The target is a DUF1905 domain-containing protein from Actinomycetota. Its site for this minibinder spans several strands, their neighbouring loops and part of a helix, and presents both aromatic and charged side chains.

Target sequence: MDIVFDAELWVWDARRADTWTFVSLPADASDEISDLTEGSRPGFGSVRVRVRVGATTWTTSVFPDKARGCYVLPVKRAVREAEGLHPGDTTAVTLEVLTRPA

Starting binder sequence: QNIADYSEAELKRESERQLRRFERAVGAEKLARIKRLVKEEGIEALHSEIFDLGAERGFSLDQILLISHALVEEAAQ

Folding the sequences together gives this model.
Amino acid sequence: MDIVFDAELWVWDARRADTWTFVSLPADASDEISDLTEGSRPGFGSVRVRVRVGATTWTTSVFPDKARGCYVLPVKRAVREAEGLHPGDTTAVTLEVLTRPA
Amino acid sequence: QNIADYSEAELKRESERQLRRFERAVGAEKLARIKRLVKEEGIEALHSEIFDLGAERGFSLDQILLISHALVEEAAQ
Repeated sequence: MDIVFDAELWVWDARRADTWTFVSLPADASDEISDLTEGSRPGFGSVRVRVRVGATTWTTSVFPDKARGCYVLPVKRAVREAEGLHPGDTTAVTLEVLTRPA
Repeated sequence: QNIADYSEAELKRESERQLRRFERAVGAEKLARIKRLVKEEGIEALHSEIFDLGAERGFSLDQILLISHALVEEAAQ
């Protein structure tokens, strides 16, 4: 089951380094993930996903972000370089929640 | 409290605290390997491994960001 949304890349500022780039999942996508993982783990846990952005597919985790009230997805440099994405850009994201032991 | 609002002293203390917790969770040998690779290749090369290990060990996003900050600071020494 795929969760599809558009999201903007943003940078978490580590006070002198712009090394942490994320997208935030919109509320409906975040709710879908919460629903799919009910009973599997506490509400503060990350969720393992397969992600597609453009032509690139990889596995990672989405994390609940208390400050933003949603899940966030780290977008590693290899993906950003392969897809020509920069902070401030918007991209389509497709997620598939991975269940254990997938 | 949002990490973006931390003073420099708070950031140093909290990041070092979370790095110690991370070491206890993954073991000194694995952390030593991670530190070496951060120094040699930069934190971005280990971004997925650090987030994946943190996720596996139940660390929150904020804790993982603090761990990463401590790793970057240590590599710069």

Every structure and outcome here is computed, with each verdict drawn from a prediction of the interface rather than an experiment. Each mutant is made from and compared with the parent, the best design so far. Mutations are always in the binder.

## D5L and Y6I

In an early binder loop, Asp5 has no steady target contact, while Tyr6 makes a backbone hydrogen bond to target Arg15. What do D5L and Y6I do?

The pair is predicted to be tolerated, ranking about level, and the parent stays. Both new residues only graze Arg15, while binder Glu73 gains a salt bridge with target Arg16, which may offset the lost hydrogen bond.

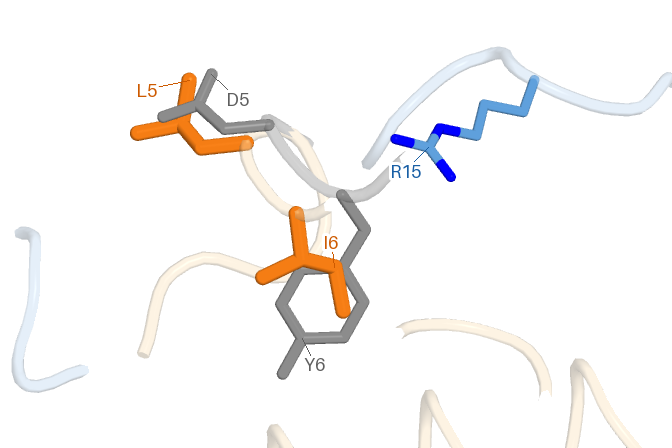
Y6I and D5L beside target Arg15, with old side chains gray, new ones orange and target residues blue. Dashes in these pictures mark polar contacts in a single prediction; a bond that most other predictions lack is treated as absent in the text.

## F51N and S68V

Binder Phe51 rests against target Trp20, Phe22, Phe63 and Pro74, and binder Ser68 against Trp20. How does a mutant with F51N and S68V fare?

It ranks lower and is dropped. Val68 still meets Trp20, but Asn51 keeps only Trp20 and Phe63. A small polar amide probably covers this hydrophobic patch poorly, though the valine may contribute too.

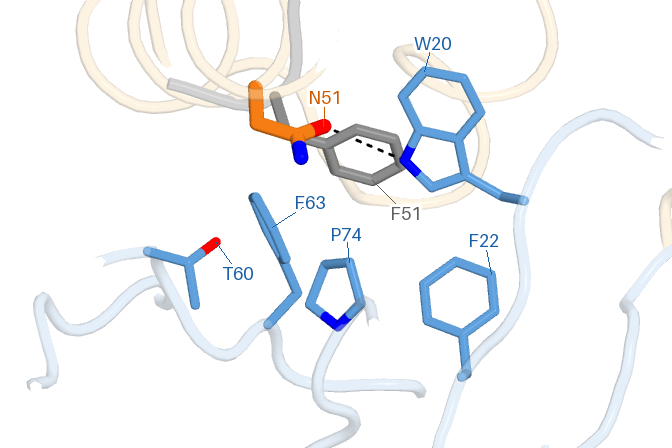
F51N among target Trp20, Phe22, Phe63 and Pro74.

## E44I and D52Q

Binder Glu44 lies against target Arg77 and forms a salt bridge with Arg80, while binder Asp52 pairs with target Arg48. What follows from E44I and D52Q?

The mutant comes out far behind in the prediction. It cannot be placed reliably on the target, so its contacts are unknown. Removing acids that face arginines plausibly costs electrostatic attraction.

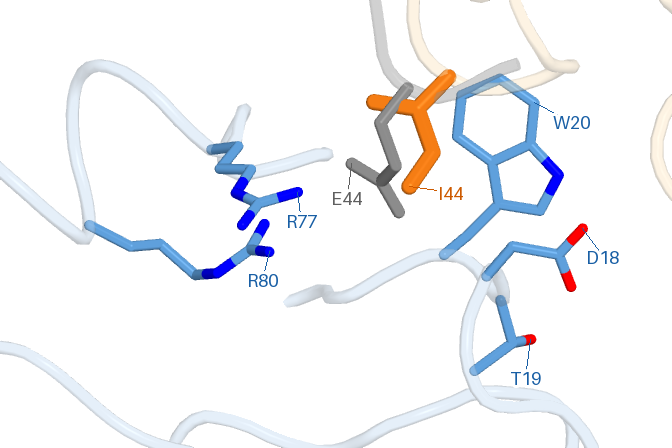
E44I with target Trp20, Arg77 and Arg80.

## E8D and S68G

Binder Glu8 just brushes target Arg15, and binder Ser68 sits against target Trp20. Where do E8D and S68G leave the design?

It is predicted to bind better and becomes the parent. Asp8 forms a salt bridge with Arg15, while Gly68 scarcely reaches Trp20. Binder Ile50 now meets Trp20, and binder His69 hydrogen-bonds to target Asp18. The new charge pair, extra room around the tryptophan, or both could explain the gain.

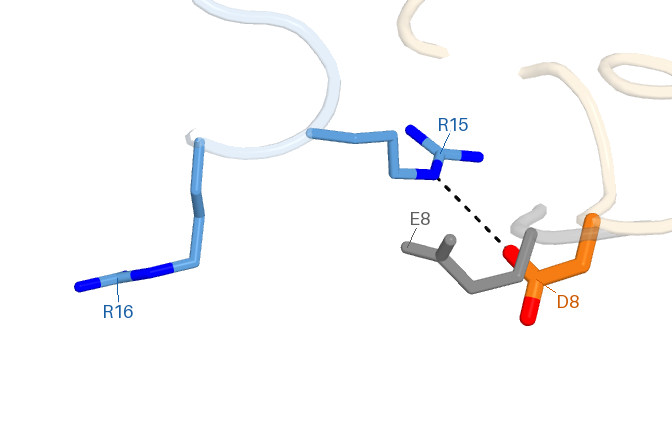
E8D beside target Arg15 and Arg16.

## F51Y and I64Q

Binder Phe51 contacts target Trp20, Phe22, Phe63 and Pro74, and binder Ile64 also leans on Phe63. What is the effect of F51Y with I64Q?

The combination is predicted to be highly damaging. The binder shifts, Tyr51 retains only Phe63, and Gln64 has no steady partner. Binder Leu11, Ile50 and Ala55 lose their packing too. Both mutations bring polar groups to a hydrophobic surface, where burying them is likely to be costly.

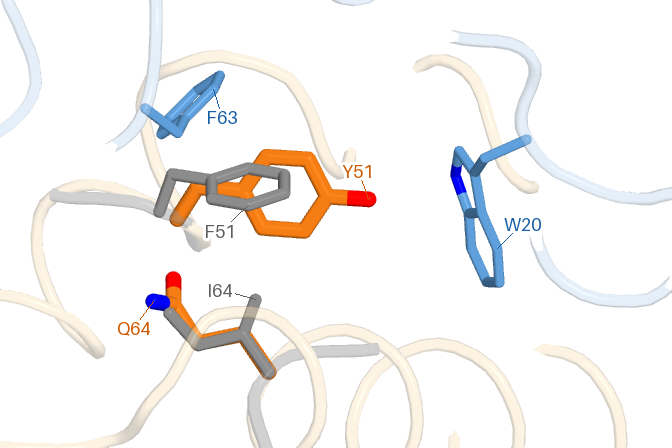
F51Y and I64Q near target Trp20 and Phe63, with the old binder laid onto the new pose.

## D52V

Binder Asp52 makes a salt bridge with target Arg48. How does D52V compare with the parent?

It comes out behind in the prediction. Val52 only skims target Arg48, Thr59 and Thr60. Because this mutation stands alone, it suggests that the charge pair is useful.

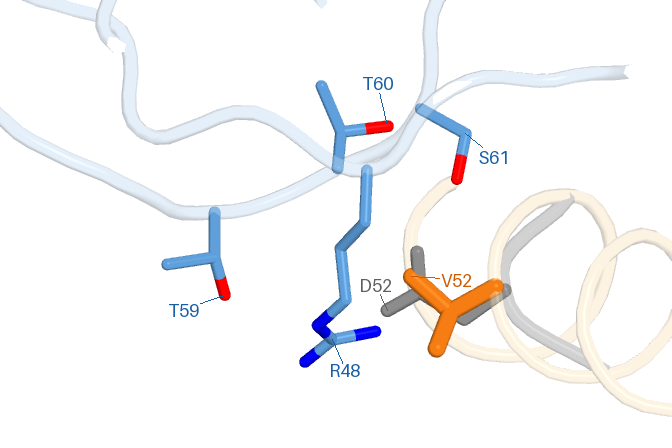
D52V with target Arg48, Thr59 and Thr60.

## E44D and H47Q

In the parent, Glu44 pairs with target Arg80, and His47 lies against target Trp20, Pro74 and Lys76. What happens with E44D and H47Q?

The mutant ranks higher, and both mutations are carried forward. Asp44 keeps the Arg80 salt bridge and packs against target Arg77. Gln47 retains Trp20 and Pro74 and hydrogen-bonds to the backbone of target Thr21.

Nearby, binder Ile43 gains contact with target Asp18 and a backbone hydrogen bond to Trp20, and binder Ser48 meets Lys76, although binder His69 loses its bond to Asp18. This stretch of helix seems to sit more snugly, but neither mutation can be credited alone.

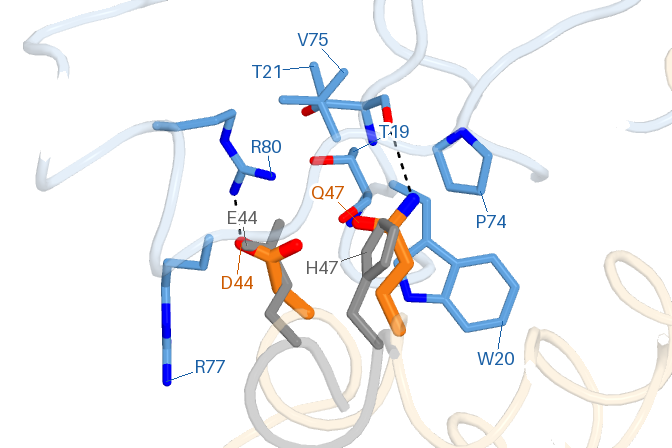
H47Q and E44D among target Trp20, Thr21, Pro74, Arg77 and Arg80.

## E41P and Q47Y

Binder Glu41 lightly touches target Arg77, while binder Gln47 contacts target Trp20, Pro74 and the Thr21 backbone. How do E41P and Q47Y fare?

Together they rank far lower. Pro41 makes no steady contact, and Tyr47 keeps only Trp20. Binder Ile43 loses its hold on Trp20 and binder Leu11 leaves target Arg15, though binder Glu73 gains a salt bridge with target Arg16. The tyrosine may be too bulky, or the proline may distort its helix.

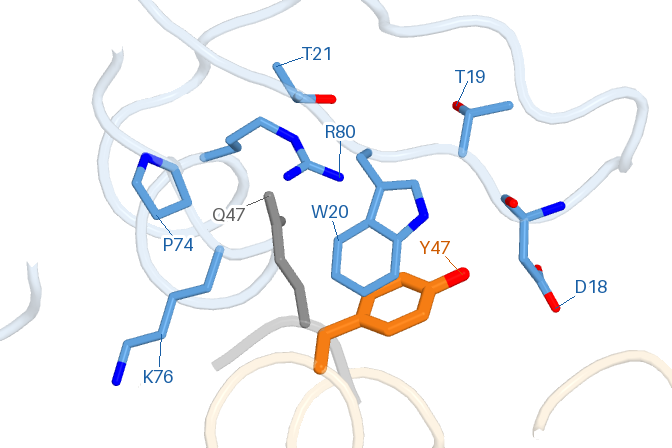
Q47Y near target Trp20, Thr21 and Pro74.

## Q47W and F51V

Binder Gln47 and Phe51 share target Trp20 and Pro74, with the former also bonding to Thr21 and the latter reaching Phe22 and Phe63. What do Q47W and F51V bring?

The mutant is predicted to bind far worse. Trp47 keeps only Trp20, and Val51 only Trp20 and Phe63. Binder Ile43 and Ile50 lose Trp20, although binder Asp44 gains a salt bridge with target Arg77. Crowding at 47 and a gap at 51 are both plausible causes.

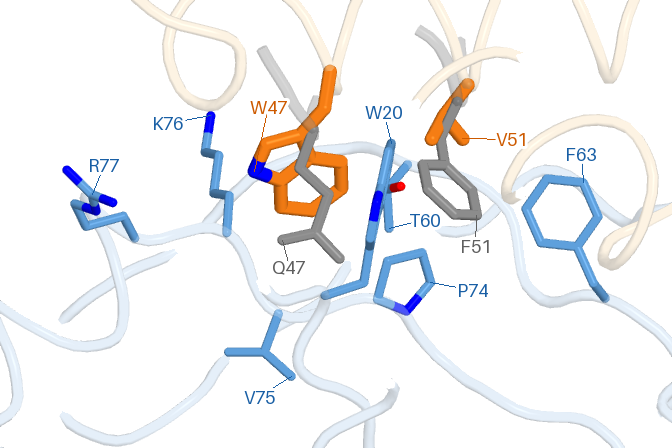
Q47W and F51V with target Trp20, Phe63 and Pro74.

## Q47P and L65F

Binder Gln47 meets target Trp20, Thr21 and Pro74, and binder Leu65 lies against target Trp12 and Trp20. Where does Q47P with L65F rank?

It falls far behind the parent in the prediction. Pro47 touches Trp20 and target Lys76 without the Thr21 bond, while Phe65 adds target Phe22. Binder Ser48 loses Lys76, and binder Glu41 gains a backbone hydrogen bond to target Arg77. Proline may disturb the helix, though the larger ring at 65 could also be responsible.

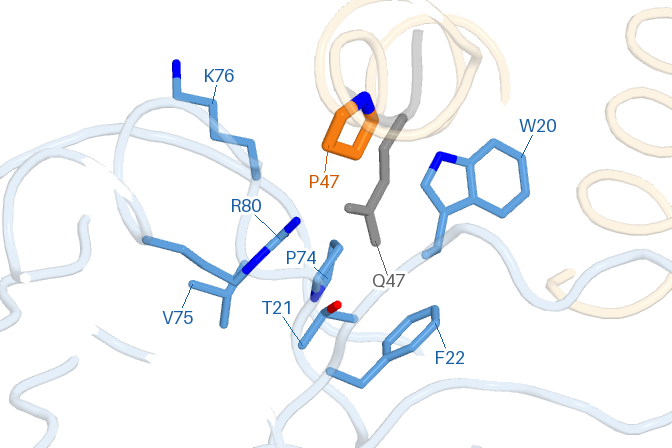
Q47P beside target Trp20, Thr21, Pro74 and Lys76.

## L61F

Binder Leu61 sits among target Phe22, Phe63, Asp65 and Val72. What does L61F do?

It is predicted to be advantageous, and this mutant becomes the parent. Phe61 touches the same residues, so the gain may reflect a broad ring fitting better among aromatic neighbours. Binder Asp62 also comes close to target Asp65, but these like charges do not cancel the benefit.

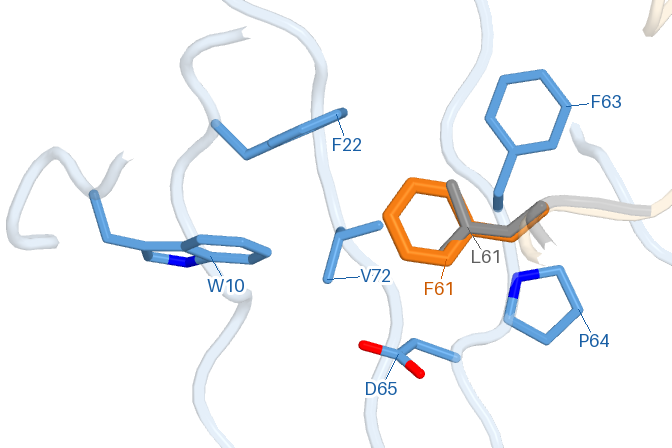
L61F among target Phe22, Phe63, Asp65 and Val72.

## Q47L

Binder Gln47 rests on target Trp20 and Pro74 and hydrogen-bonds to the Thr21 backbone. How does Q47L compare?

It ranks about the same, so the parent keeps glutamine. Leu47 lacks the hydrogen bond but contacts Trp20, Pro74 and target Lys76. Packing by a similarly sized side chain can apparently stand in for that bond.

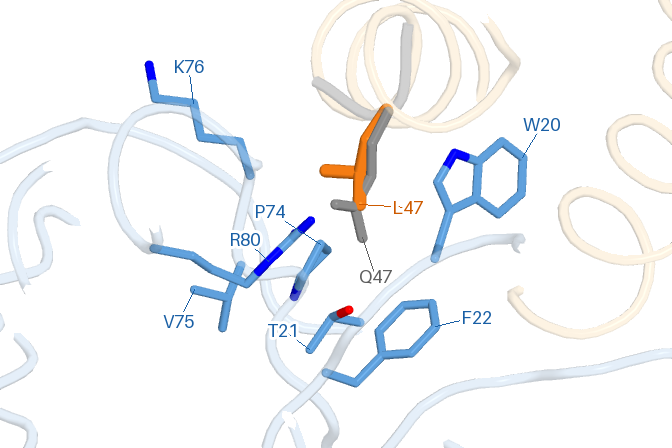
Q47L with target Trp20, Thr21, Pro74 and Lys76.

## I43R and F51L

Binder Ile43 meets target Trp20 through packing and a backbone hydrogen bond, and binder Phe51 covers target Trp20, Phe22, Phe63 and Pro74. What comes of I43R and F51L?

Predicted binding is far worse. Yet Leu51 keeps the same partners, and Arg43 retains Trp20 while adding a salt bridge and hydrogen bonds to target Asp18. Binder Ile3 gains target Trp12, and binder Ala4 loses its backbone bond to target Arg15. These contacts do not explain so large a drop.

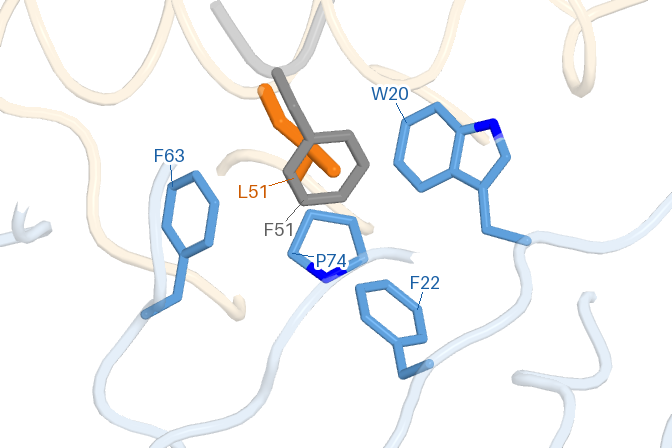
F51L among target Trp20, Phe22, Phe63 and Pro74.

## D52Q and L65V

Binder Asp52 pairs with target Arg48, and binder Leu65 spans target Trp12 and Trp20. How does the design respond to D52Q and L65V?

The mutant ranks lower. Gln52 has no steady contact, and Val65 reaches only Trp12. Binder Ala4, Tyr6 and Leu11 let go of target Arg15, while binder Ile43 and Asp44 gain contacts around target Asp18 and Thr19. The missing charge and the shorter side chain may both contribute.

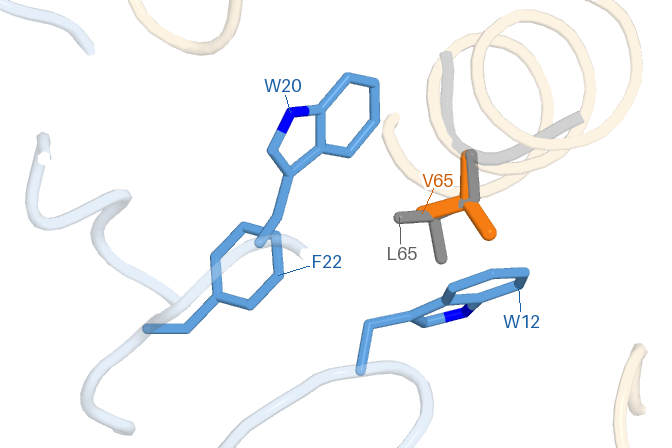
L65V beside target Trp12, Trp20 and Phe22.

## Q47K and L65F

Binder Gln47 contacts target Trp20, Thr21 and Pro74, while binder Leu65 touches target Trp12 and Trp20. What is the result of Q47K with L65F?

The pair is predicted to be severely damaging, and no dependable placement emerges. Lysine near target Lys76 might be repelled, or phenylalanine might crowd the tryptophans. L65F has now appeared in two much lower-ranked mutants, both also altered at 47, so its own effect is unresolved.

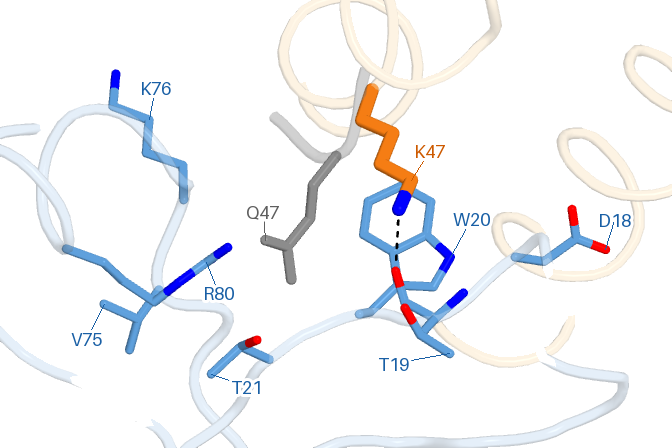
Q47K near target Trp20, Thr21, Lys76 and Arg80.

## D44N and H69Y

In this parent, Asp44 packs against target Arg77 and forms salt bridges with it and Arg80, while binder His69 grazes target Ala14. What do D44N and H69Y do?

They come out behind in the prediction. Asn44 still touches Arg77 and hydrogen-bonds to Arg80. Tyr69 leans on target Arg15, which loses its bond with binder Ala4. A neutral amide is probably a poorer partner for arginines, although the tyrosine may share responsibility.

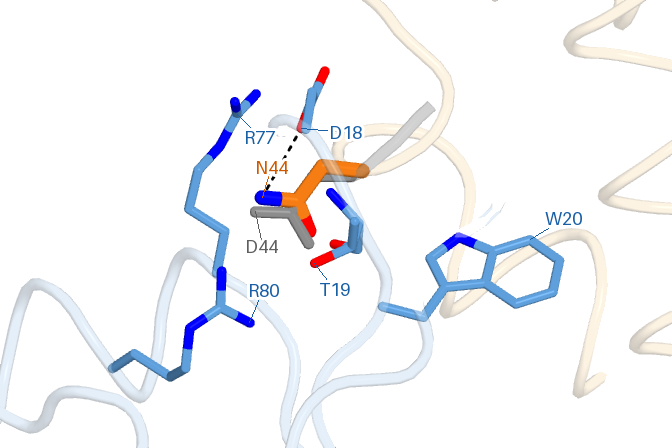
D44N with target Arg77 and Arg80.

## F51I and F59S

Binder Phe51 lies on target Trp20, Phe22, Phe63 and Pro74, and Phe59, in a binder loop, just reaches Phe63. How do F51I and F59S fare?

This mutant is predicted to bind worse. Ile51 loses Trp20 and Phe22, while Ser59 still brushes Phe63. Binder Gln47 also loses Pro74, and binder Ala4 its bond to target Arg15. Reduced coverage of the aromatic patch is a likely cause, though F59S may matter too.

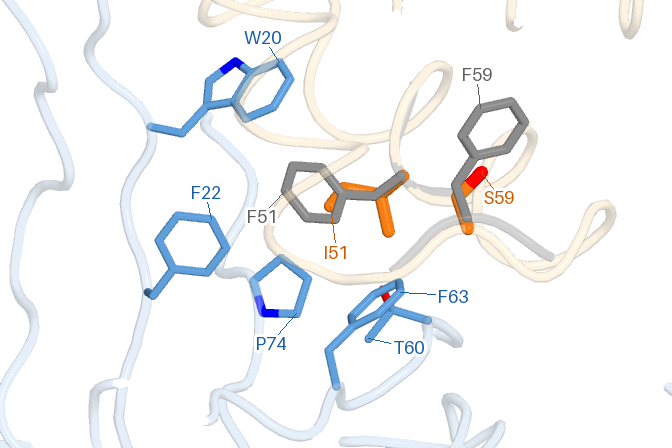
F51I and F59S with target Trp20, Phe22, Phe63 and Pro74.

## I43Y and L65Y

Binder Ile43 packs against target Trp20 and makes a backbone hydrogen bond to it, while binder Leu65 meets target Trp12 and Trp20. What follows from I43Y and L65Y?

The mutant ranks far lower, and its position on the target is too uncertain to assign contacts. Bulky rings with polar tips may not fit around Trp20.

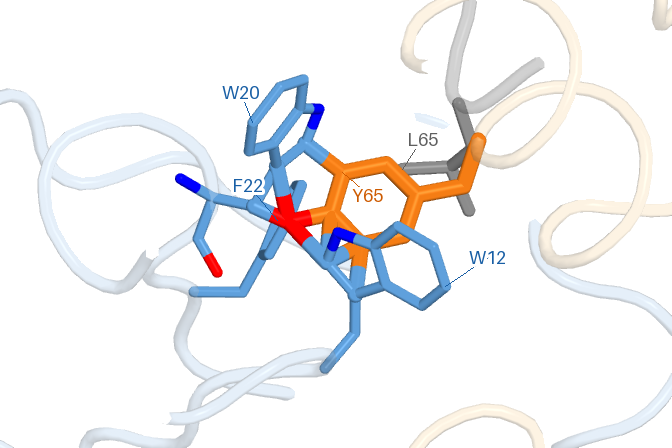
L65Y beside target Trp12, Trp20 and Phe22.

## What the target wants

The best design is the L61F mutant, which also carries E8D, E44D, H47Q and S68G. It ranks far higher than the starting binder, and its interface is predicted with confidence.

Final binder sequence: QNIADYSDAELKRESERQLRRFERAVGAEKLARIKRLVKEEGIDALQSEIFDLGAERGFSFDQILLIGHALVEEAAQ

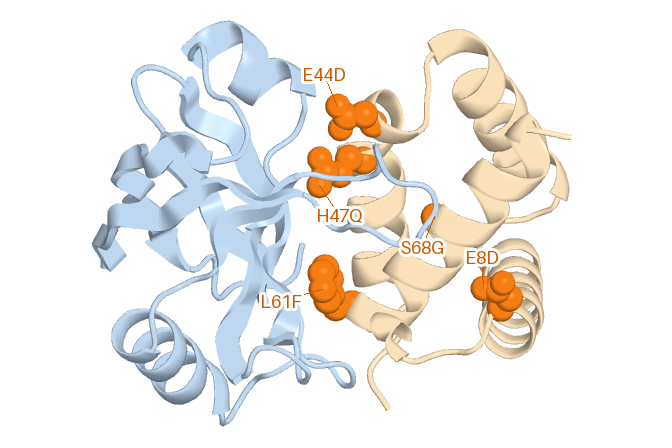
The whole final complex, with the target pale blue, the binder pale orange and side chains that differ from the start as orange spheres.

The predictions favor a hydrophobic centre, with binder Phe51 over target Trp20, Phe22, Phe63 and Pro74, and binder Phe61 against target Phe22, Phe63 and Val72. Binder Ile43, Ile50, Ile64 and Leu65 supply aliphatic packing around Trp20, with a small glycine nearby at 68. Position 47 suits a medium-sized, uncharged side chain, either glutamine or leucine.

Around that centre, they favor binder acids facing target arginines: Asp8 with Arg15, Asp44 with Arg77 and Arg80, and Asp52 with Arg48.

The predictions argue against neutralizing 44 or 52, replacing Phe51, Ile43, Ile64 or Leu65 with the residues tried, and putting a large aromatic, proline or lysine at 47. Most of these cautions come from paired mutations, so they are less certain than the preferences tested alone, for aspartate over valine at 52 and phenylalanine over leucine at 61.